Designing a minibinder against an archaeal PIN domain-containing protein

The target is a PIN domain-containing protein from Archaea.

Target sequence: MKLIKLERGKSNTNPACFIDSNVFLELELDQERADECEVFLNKVKSGLLKAVTTGFHIDRILIIMENYGKSPSDLKTFLSSLLSYKGLEVYLLSILDRISATRWMDELKLDLDDAIAYHVMKRLNIDTIVSYDRHFDSIKDITRLEPSQL

Starting binder sequence: MKKKKKREERRRFTLEDVMNFLENAMDIARHISKEPALVALEILMEILKNRGDDELLKIVEAFYEKIKKM

Structure prediction before any mutation:
């Protein structure tokens, strides 16, 4: 929803990082690292940090939450919380974005989720991803950080 | 068990959260259409009502009526 304005991307600040789905899921599913994810996400919520994710990654979060038995009320609460974020932008993917992302599946041996993230990061000139997925460690123009490092 | 962590999972909307939500809802109403903005506000009102956040609920209800009149 906030990404509706992102194509204007000239609001003085470029997002500092891309947020992978597993960061939100760590918190929503009360996993081992939920506390550090909450600290990081609160910085994004308050606007101290600007970050981006995609509509595809949000759908992934919703599907996984549903698979863990979360109710529609839980999904509504999660989605509503995203509208309260001051520093979060949501990139809405076109078909052309998806086509472009498939290039990175071949060239970088990324799965679709990671290829979409990489594509959006390149499009927005973002070099940092916040993720527990070490798969990005092999991508030389990307820096992977964990929530505790921000 | 993770009971002491459950308090952290309990998302509360602060006044600042509500104000940011309302700003985004106005933006949706202006640049997309009224209907999705009204649905989002209805869902927030439901959440606030269920949690007993009556003062925040009144703020959102007033804003909801404003959007309906647009």
């Amino acid at each position: 929803m906030k990404l509706i304005k992102l194509e204007r991307g000239k609001s003085n600040t470029n997002p500092a990082c891309f947020i992978d789905s597993n960061v939100f899921l760590e918190l929503e599913l009360d996993q081992e690292r939920a506390d550090e994810c909450e600290v990081f996400l609160n910085k994004v919520k308050s606007g101290l940090l600007k970050a981006v994710t995609t509509g595809f990654h949000i759908d992934r979060i919703l599907i996984i939450m549903e698979n863990y038995g979360k109710s529609p009320s839980d999904l509504k609460t999660f989605l509503s919380s995203l509208l309260s974020y001051k520093g979060l932008e949501v990139y809405l993917l076109s078909i052309l974005d998806r086509i472009s992302a498939t290039r990175w599946m071949d060239e970088l041996k990324l799965d679709l989720d990671d290829a979409i993230a990489y594509h959006v990061m390149k499009r927005l000139n973002i070099d940092t991803i916040v993720s527990y997925d070490r798969h990005f460690d092999s991508i030389k123009d990307i820096t992977r950080l964990e929530p505790s490092q921000l | 068990m993770k009971k002491k962590k459950k308090r952290e999972e309990r998302r509360r909307f602060t006044l600042e959260d509500v104000m940011n939500f309302l700003e985004n809802a106005m933006d949706i109403a202006r640049h997309i259409s009224k209907e999705p903005a009204l649905v989002a506000l209805e869902i927030l009102m439901e959440i606030l009502k269920n949690r007993g956040d009556d003062e925040l609920l009144k703020i959102v209800e007033a804003f909801y009526e404003k959007i309906k009149k647009m």

All structures and outcomes here are computed predictions, and none has been tested by experiment.

What does D17Q, in the binder's second helix, do to the starting design? Result: the swap is predicted to be neutral, so the starting design remains the parent, the best design so far. Binder Asp17 forms a salt bridge with target Lys45 and a backbone hydrogen bond to target Ser84. Glutamine removes the charge, but this candidate cannot be placed reliably on the target, so its contacts cannot explain the tolerance.

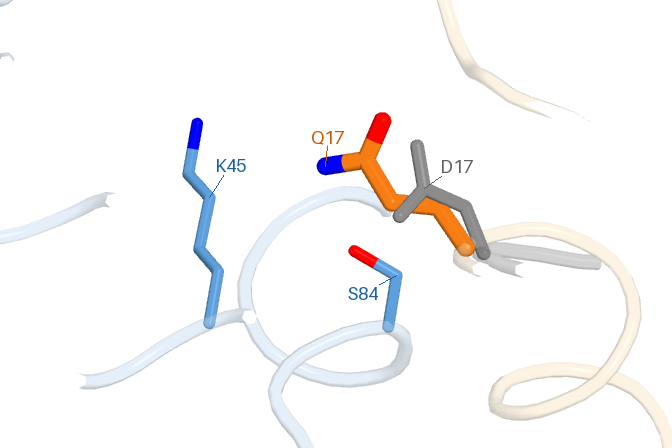
Close-up of D17Q, with the old side chain in gray, the new one in orange and target Lys45 and Ser84 in blue. The close-ups each come from a single predicted structure, whose polar contacts are dashed; the text follows the consensus of the predictions, so the two can differ.

How does I47N fare in the binder's third helix? Result: it ranks worse than the parent and is dropped. Binder Ile47 rests against target Thr77, while the asparagine candidate has no dependable modelled position. A polar amide is probably a poor substitute for hydrocarbon packing here.

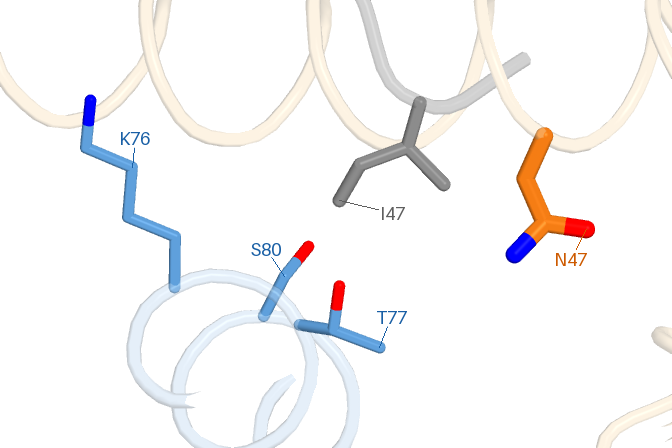
Close-up of I47N with target Lys76, Thr77 and Ser80.

What follows from E9D, which shortens an acidic side chain in the binder's first helix? Result: computed binding is about the same, and the parent stays. Neither Glu9 nor Asp9 keeps a steady contact with the target, which fits the lack of change.

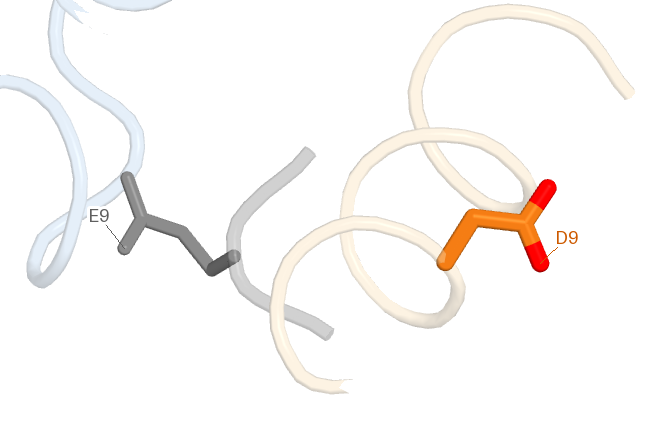
Close-up of E9D, with the old binder laid onto the new pose and no target residue near enough to draw.

What happens with F21R in the binder's second helix? Result: the swap is predicted to weaken binding and is not kept. The ring of binder Phe21 lies against target Ser80 and Leu83. With arginine, the arrangement of the complex becomes uncertain, plausibly because a flexible, charged group cannot replace a nonpolar ring beside leucine.

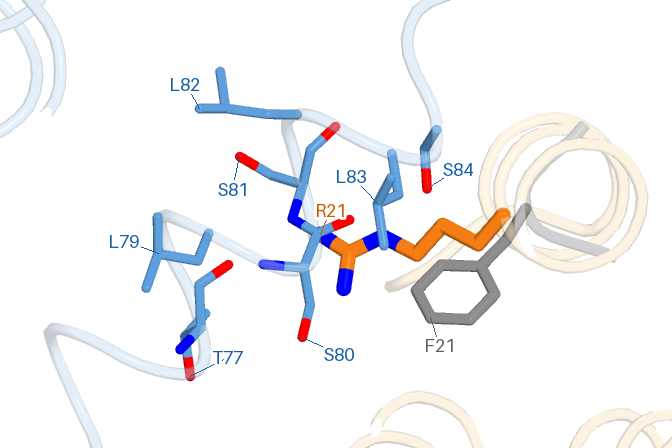
F21R laid onto the parent's pose, with target residues including Ser80, Leu83 and Ser84.

How does F13K, in the loop after the binder's first helix, compare with the parent? Result: computed binding goes down, so Phe13 stays. Its ring covers target Ser80, Ser81 and Ser84, whereas the lysine candidate has no trustworthy placement. These small serines may leave a shallow surface that suits a broad, flat side chain.

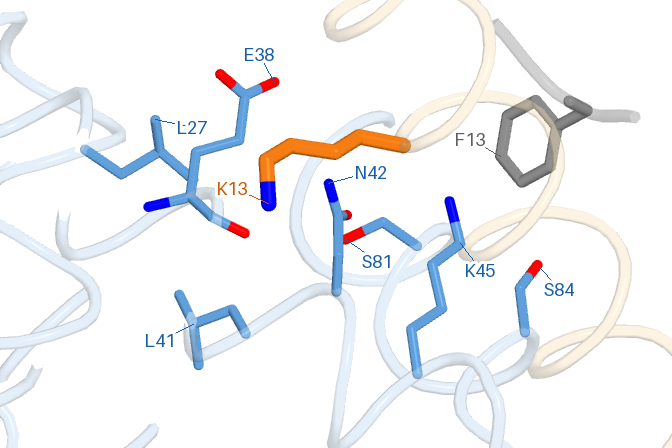
F13K laid onto the parent's pose, with target residues including Lys45, Ser81 and Ser84.

What does D17S do in the binder's second helix? Result: it is predicted to be deleterious and is set aside. Serine cannot reproduce the salt bridge from binder Asp17 to target Lys45. Yet uncharged glutamine is tolerated, so reach may matter as well as charge. Neither replacement gives a reliable structure in which to check that idea.

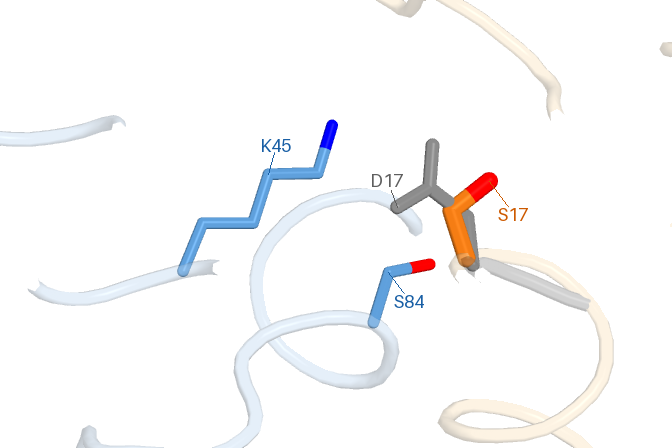
D17S laid onto the parent's pose, with target Lys45 and Ser84.

What is the effect of D27T, further along the binder's second helix? Result: the candidate ranks about level with the parent, which is retained. Neither Asp27 nor Thr27 steadily touches the target. Elsewhere, the salt bridge between binder Arg11 and target Glu28 disappears, suggesting that this pairing contributes little.

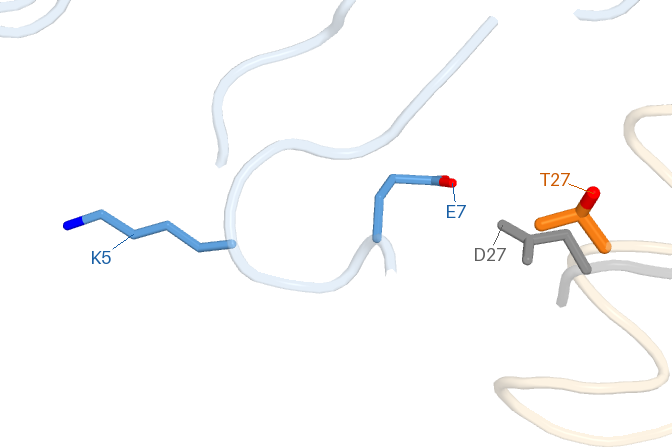
Close-up of D27T with target Lys5 and Glu7.

How does N24D, an amide-to-acid swap in the binder's second helix, turn out? Result: the modelled interaction gets weaker, and the parent stands. Binder Asn24 forms a hydrogen bond with the backbone of target Leu83. Aspartate has a similar shape but lacks the amide's hydrogen-bond donor, a likely cause, although the candidate's placement is too uncertain to confirm it.

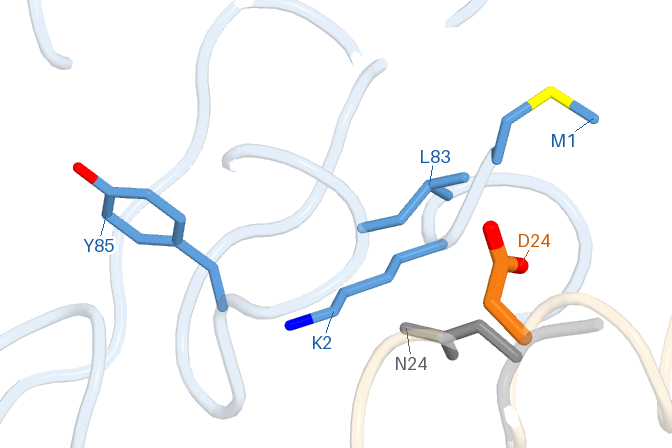
N24D laid onto the parent's pose, with target Met1, Lys2, Leu83 and Tyr85.

What happens with R7W in the binder's first helix? Result: the candidate ranks far better and becomes the parent. Binder Arg7 has no lasting target contact, whereas Trp7 lies against target Asp30. In the binder's third helix, Glu46 gains a salt bridge with target Lys76, and Ile47 now touches that lysine too. The large indole ring seems to add a foothold, perhaps helping the rest of the binder settle.

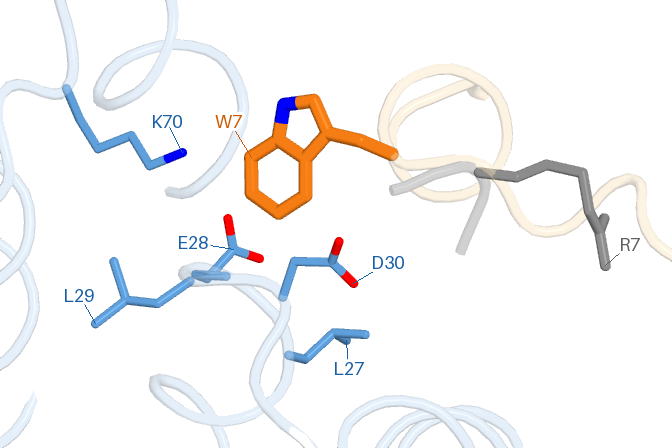
R7W with the old binder laid onto the new pose, showing target residues including Glu28, Asp30 and Lys70.

What does R11H do, one turn along the same helix? Result: it is predicted to strengthen binding and is carried forward with Trp7. In the current parent, binder Arg11 forms a salt bridge with target Asp74. His11 instead hydrogen-bonds to target Glu28 and nestles against it and target Thr77. Binder Trp7 trades its contact with target Asp30 for one with Asp74 and gains hydrogen bonds to the side chain and backbone of target Glu28, while binder Asn20 loses touch with target Lys86. The compact histidine may help partly by letting the tryptophan sit better.

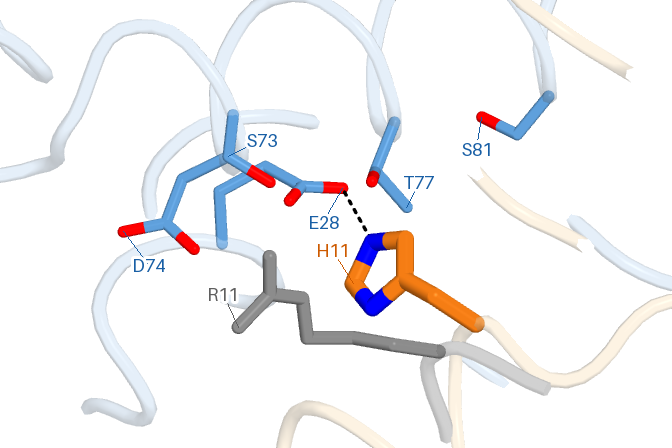
Close-up of R11H with target residues including Glu28, Asp74 and Thr77.

How does R10K, which exchanges one positive residue for another in the binder's first helix, fare? Result: computed binding goes down, and the parent keeps Arg10. The arginine leans on target Leu27 and Glu38 and forms salt bridges with target Asp30, Asp35 and Glu38. Lysine holds on to Asp35 and Glu38 but loses Leu27 and Asp30. Arginine's broad guanidinium group apparently spans this acidic patch better than an amino group can.

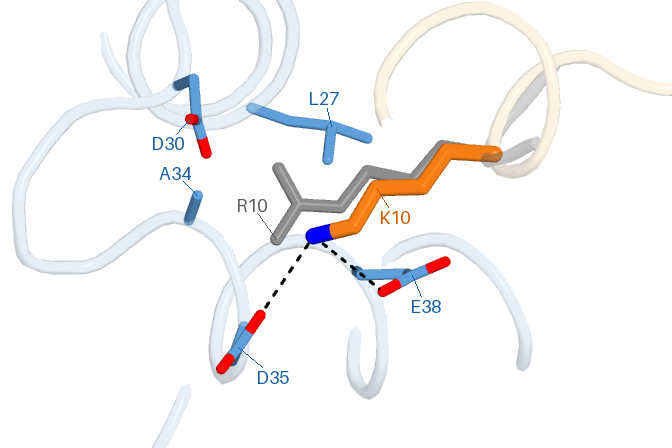
Close-up of R10K with target Leu27, Asp30, Ala34, Asp35 and Glu38.

What comes of I47V in the binder's third helix? Result: the swap is predicted to be neutral and is not adopted. Like isoleucine, valine sits against target Lys76 and Thr77. Elsewhere, binder Asn24 gains packing with target Leu83 and binder Glu46 with target Lys76, while binder Asp17 loses its packing with target Ser84. Taken with I47N, this suggests that nonpolar character matters more here than exact size.

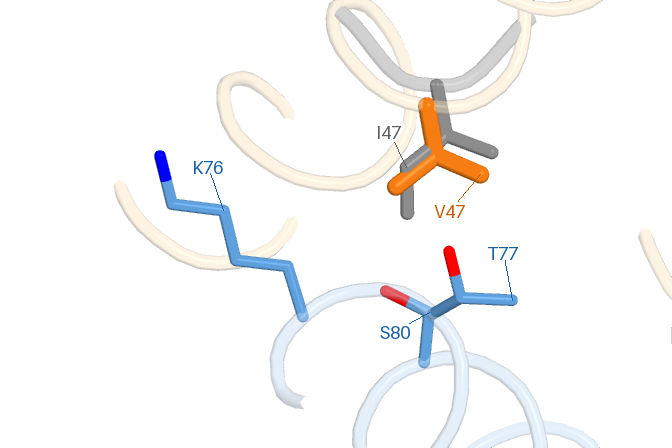
Close-up of I47V with target Lys76, Thr77 and Ser80.

How does N24I in the binder's second helix compare with the parent? Result: it ranks far worse and is discarded. In this parent, binder Asn24 hydrogen-bonds to the backbone of target Met1 and Leu83. Isoleucine touches the same residues, but its side chain cannot form those bonds. Packing alone seems unable to replace them, even with binder Asn20 back against target Lys86.

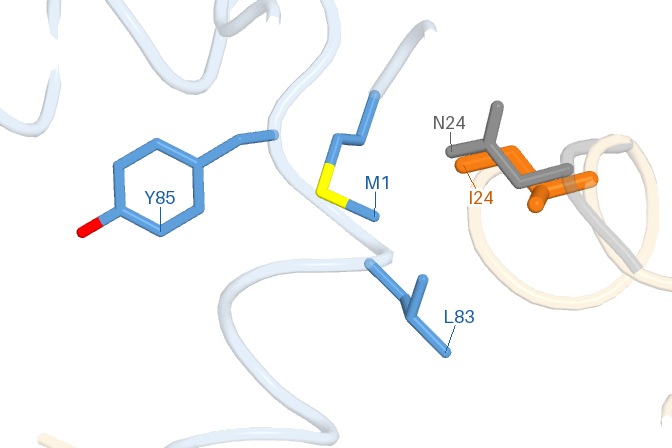
Close-up of N24I with target Met1, Leu83 and Tyr85.

What does I43V change in the binder's third helix? Result: the modelled interaction is about as strong as before, so the parent stays. Val43 preserves the contact that Ile43 makes with target Lys76, and binder Asn20 picks up a contact with target Lys86. Isoleucine's extra carbon appears dispensable.

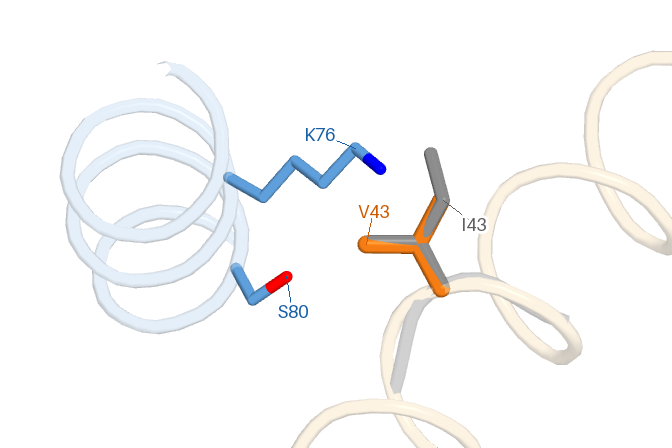
Close-up of I43V with target Lys76 and Ser80.

What happens when R10E reverses a charge in the binder's first helix? Result: computed binding goes down sharply, and the swap is rejected. The salt bridges of binder Arg10 vanish, and Glu10 puts a negative charge close to target Asp30 and Glu38. Repulsion in place of attraction would explain why this costs more than lysine does.

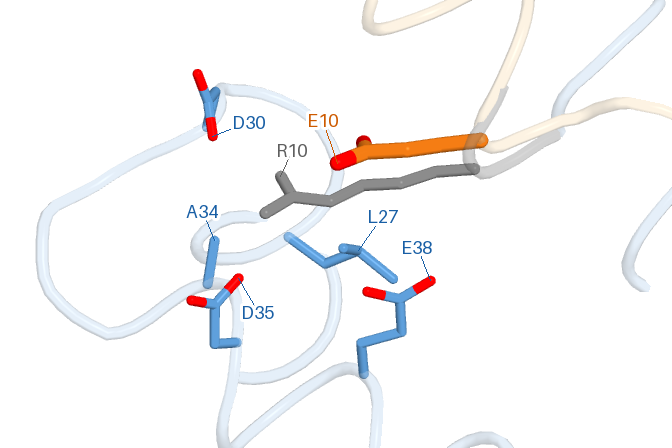
Close-up of R10E with target residues including Asp30, Asp35 and Glu38.

How does N24Q, which lengthens an amide side chain in the binder's second helix, turn out? Result: it is predicted to weaken binding, leaving the parent unchanged. Binder Gln24 touches target Leu83 but lacks the hydrogen bonds that Asn24 makes to the backbone of target Met1 and Leu83. The added methylene probably carries the amide out of position.

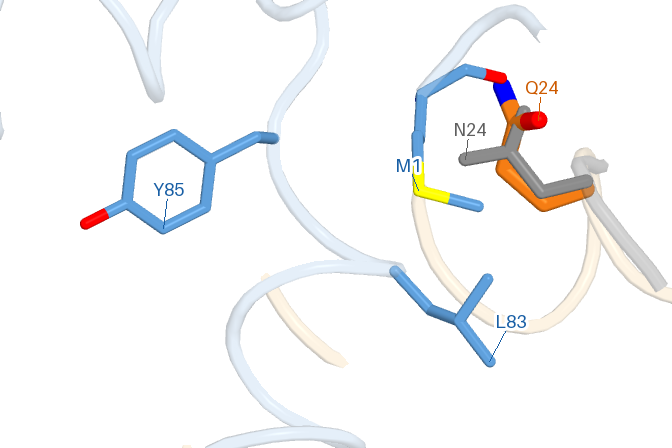
Close-up of N24Q with target Met1, Leu83 and Tyr85.

What is the effect of F13S in the binder's loop? Result: the modelled interaction gets much weaker, and Phe13 is retained. Its ring rests on target Ser80 and Ser81, whereas serine makes no steady contact. Binder His11 also loses packing with target Glu28, and binder Ile43 and Glu46 lose their packing and salt bridge, respectively, with target Lys76. Binder Asp17 does gain a backbone hydrogen bond to target Ser84, but the scattered losses suggest that the ring steadies the wider interface.

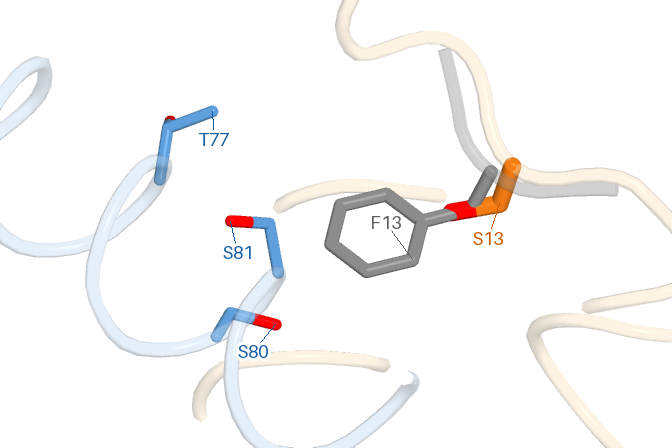
Close-up of F13S with target Thr77, Ser80 and Ser81.

What does N24T do in the binder's second helix? Result: the swap is predicted to be beneficial, and the candidate becomes the parent. Binder Thr24 keeps the hydrogen bonds to the backbone of target Met1 and Leu83, still rests against Met1, and adds packing against Leu83. Binder Asp17 exchanges packing with target Serine 84 for a backbone hydrogen bond to it. With a hydroxyl and a methyl on a short side chain, threonine seems to combine asparagine's bonding with isoleucine's packing.

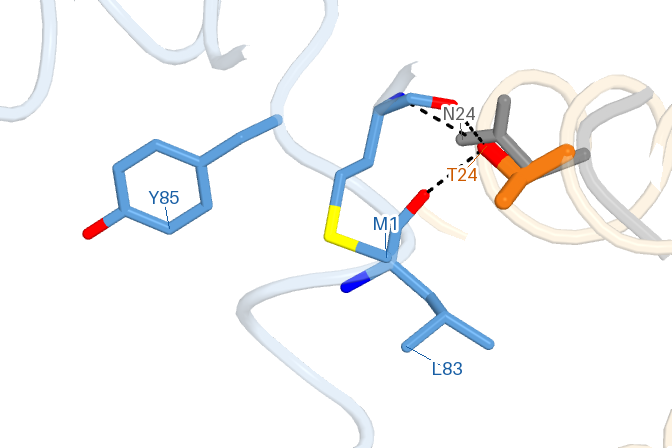
Close-up of N24T with target Met1, Leu83 and Tyr85.

The best design overall carries R7W, R11H and N24T. It ranks far better than the starting design, and its interface is predicted with confidence.

Final binder sequence: MKKKKKWEERHRFTLEDVMNFLETAMDIARHISKEPALVALEILMEILKNRGDDELLKIVEAFYEKIKKM

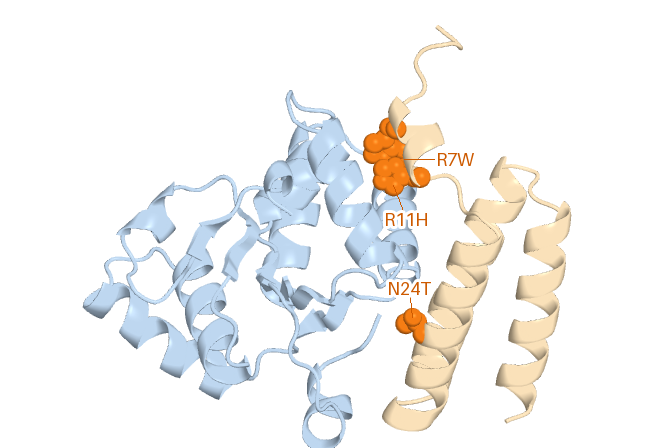
The whole final complex, with the target in pale blue, the binder in pale orange and the side chains that differ from the start as orange spheres.

In the binder's first helix, the predictions favor side chains that engage the target's acidic residues. Tryptophan at position 7 and histidine at position 11 hydrogen-bond to target Glu28 and lie against target Thr77, and each ranks above arginine. At position 10, arginine is preferred, reaching target Asp30, Asp35 and Glu38.

Along the target's stretch from Lys76 to Ser84, they favor phenylalanine at binder positions 13 and 21, and a branched nonpolar residue, isoleucine or valine, at 43 and 47. Binder position 24 does best with a short hydrogen-bond donor that can also pack, with threonine ahead of asparagine. Binder position 17 accepts aspartate or, less certainly, glutamine, while positions 9 and 27 make no steady contact and tolerate the swaps tried.

In the binder, the predictions argue most strongly against a negative charge at 10, serine at 13 and a purely nonpolar side chain at 24. They also disfavor lysine at 10 or 13, serine at 17, arginine at 21, an acid or a longer amide at 24, and asparagine at 47.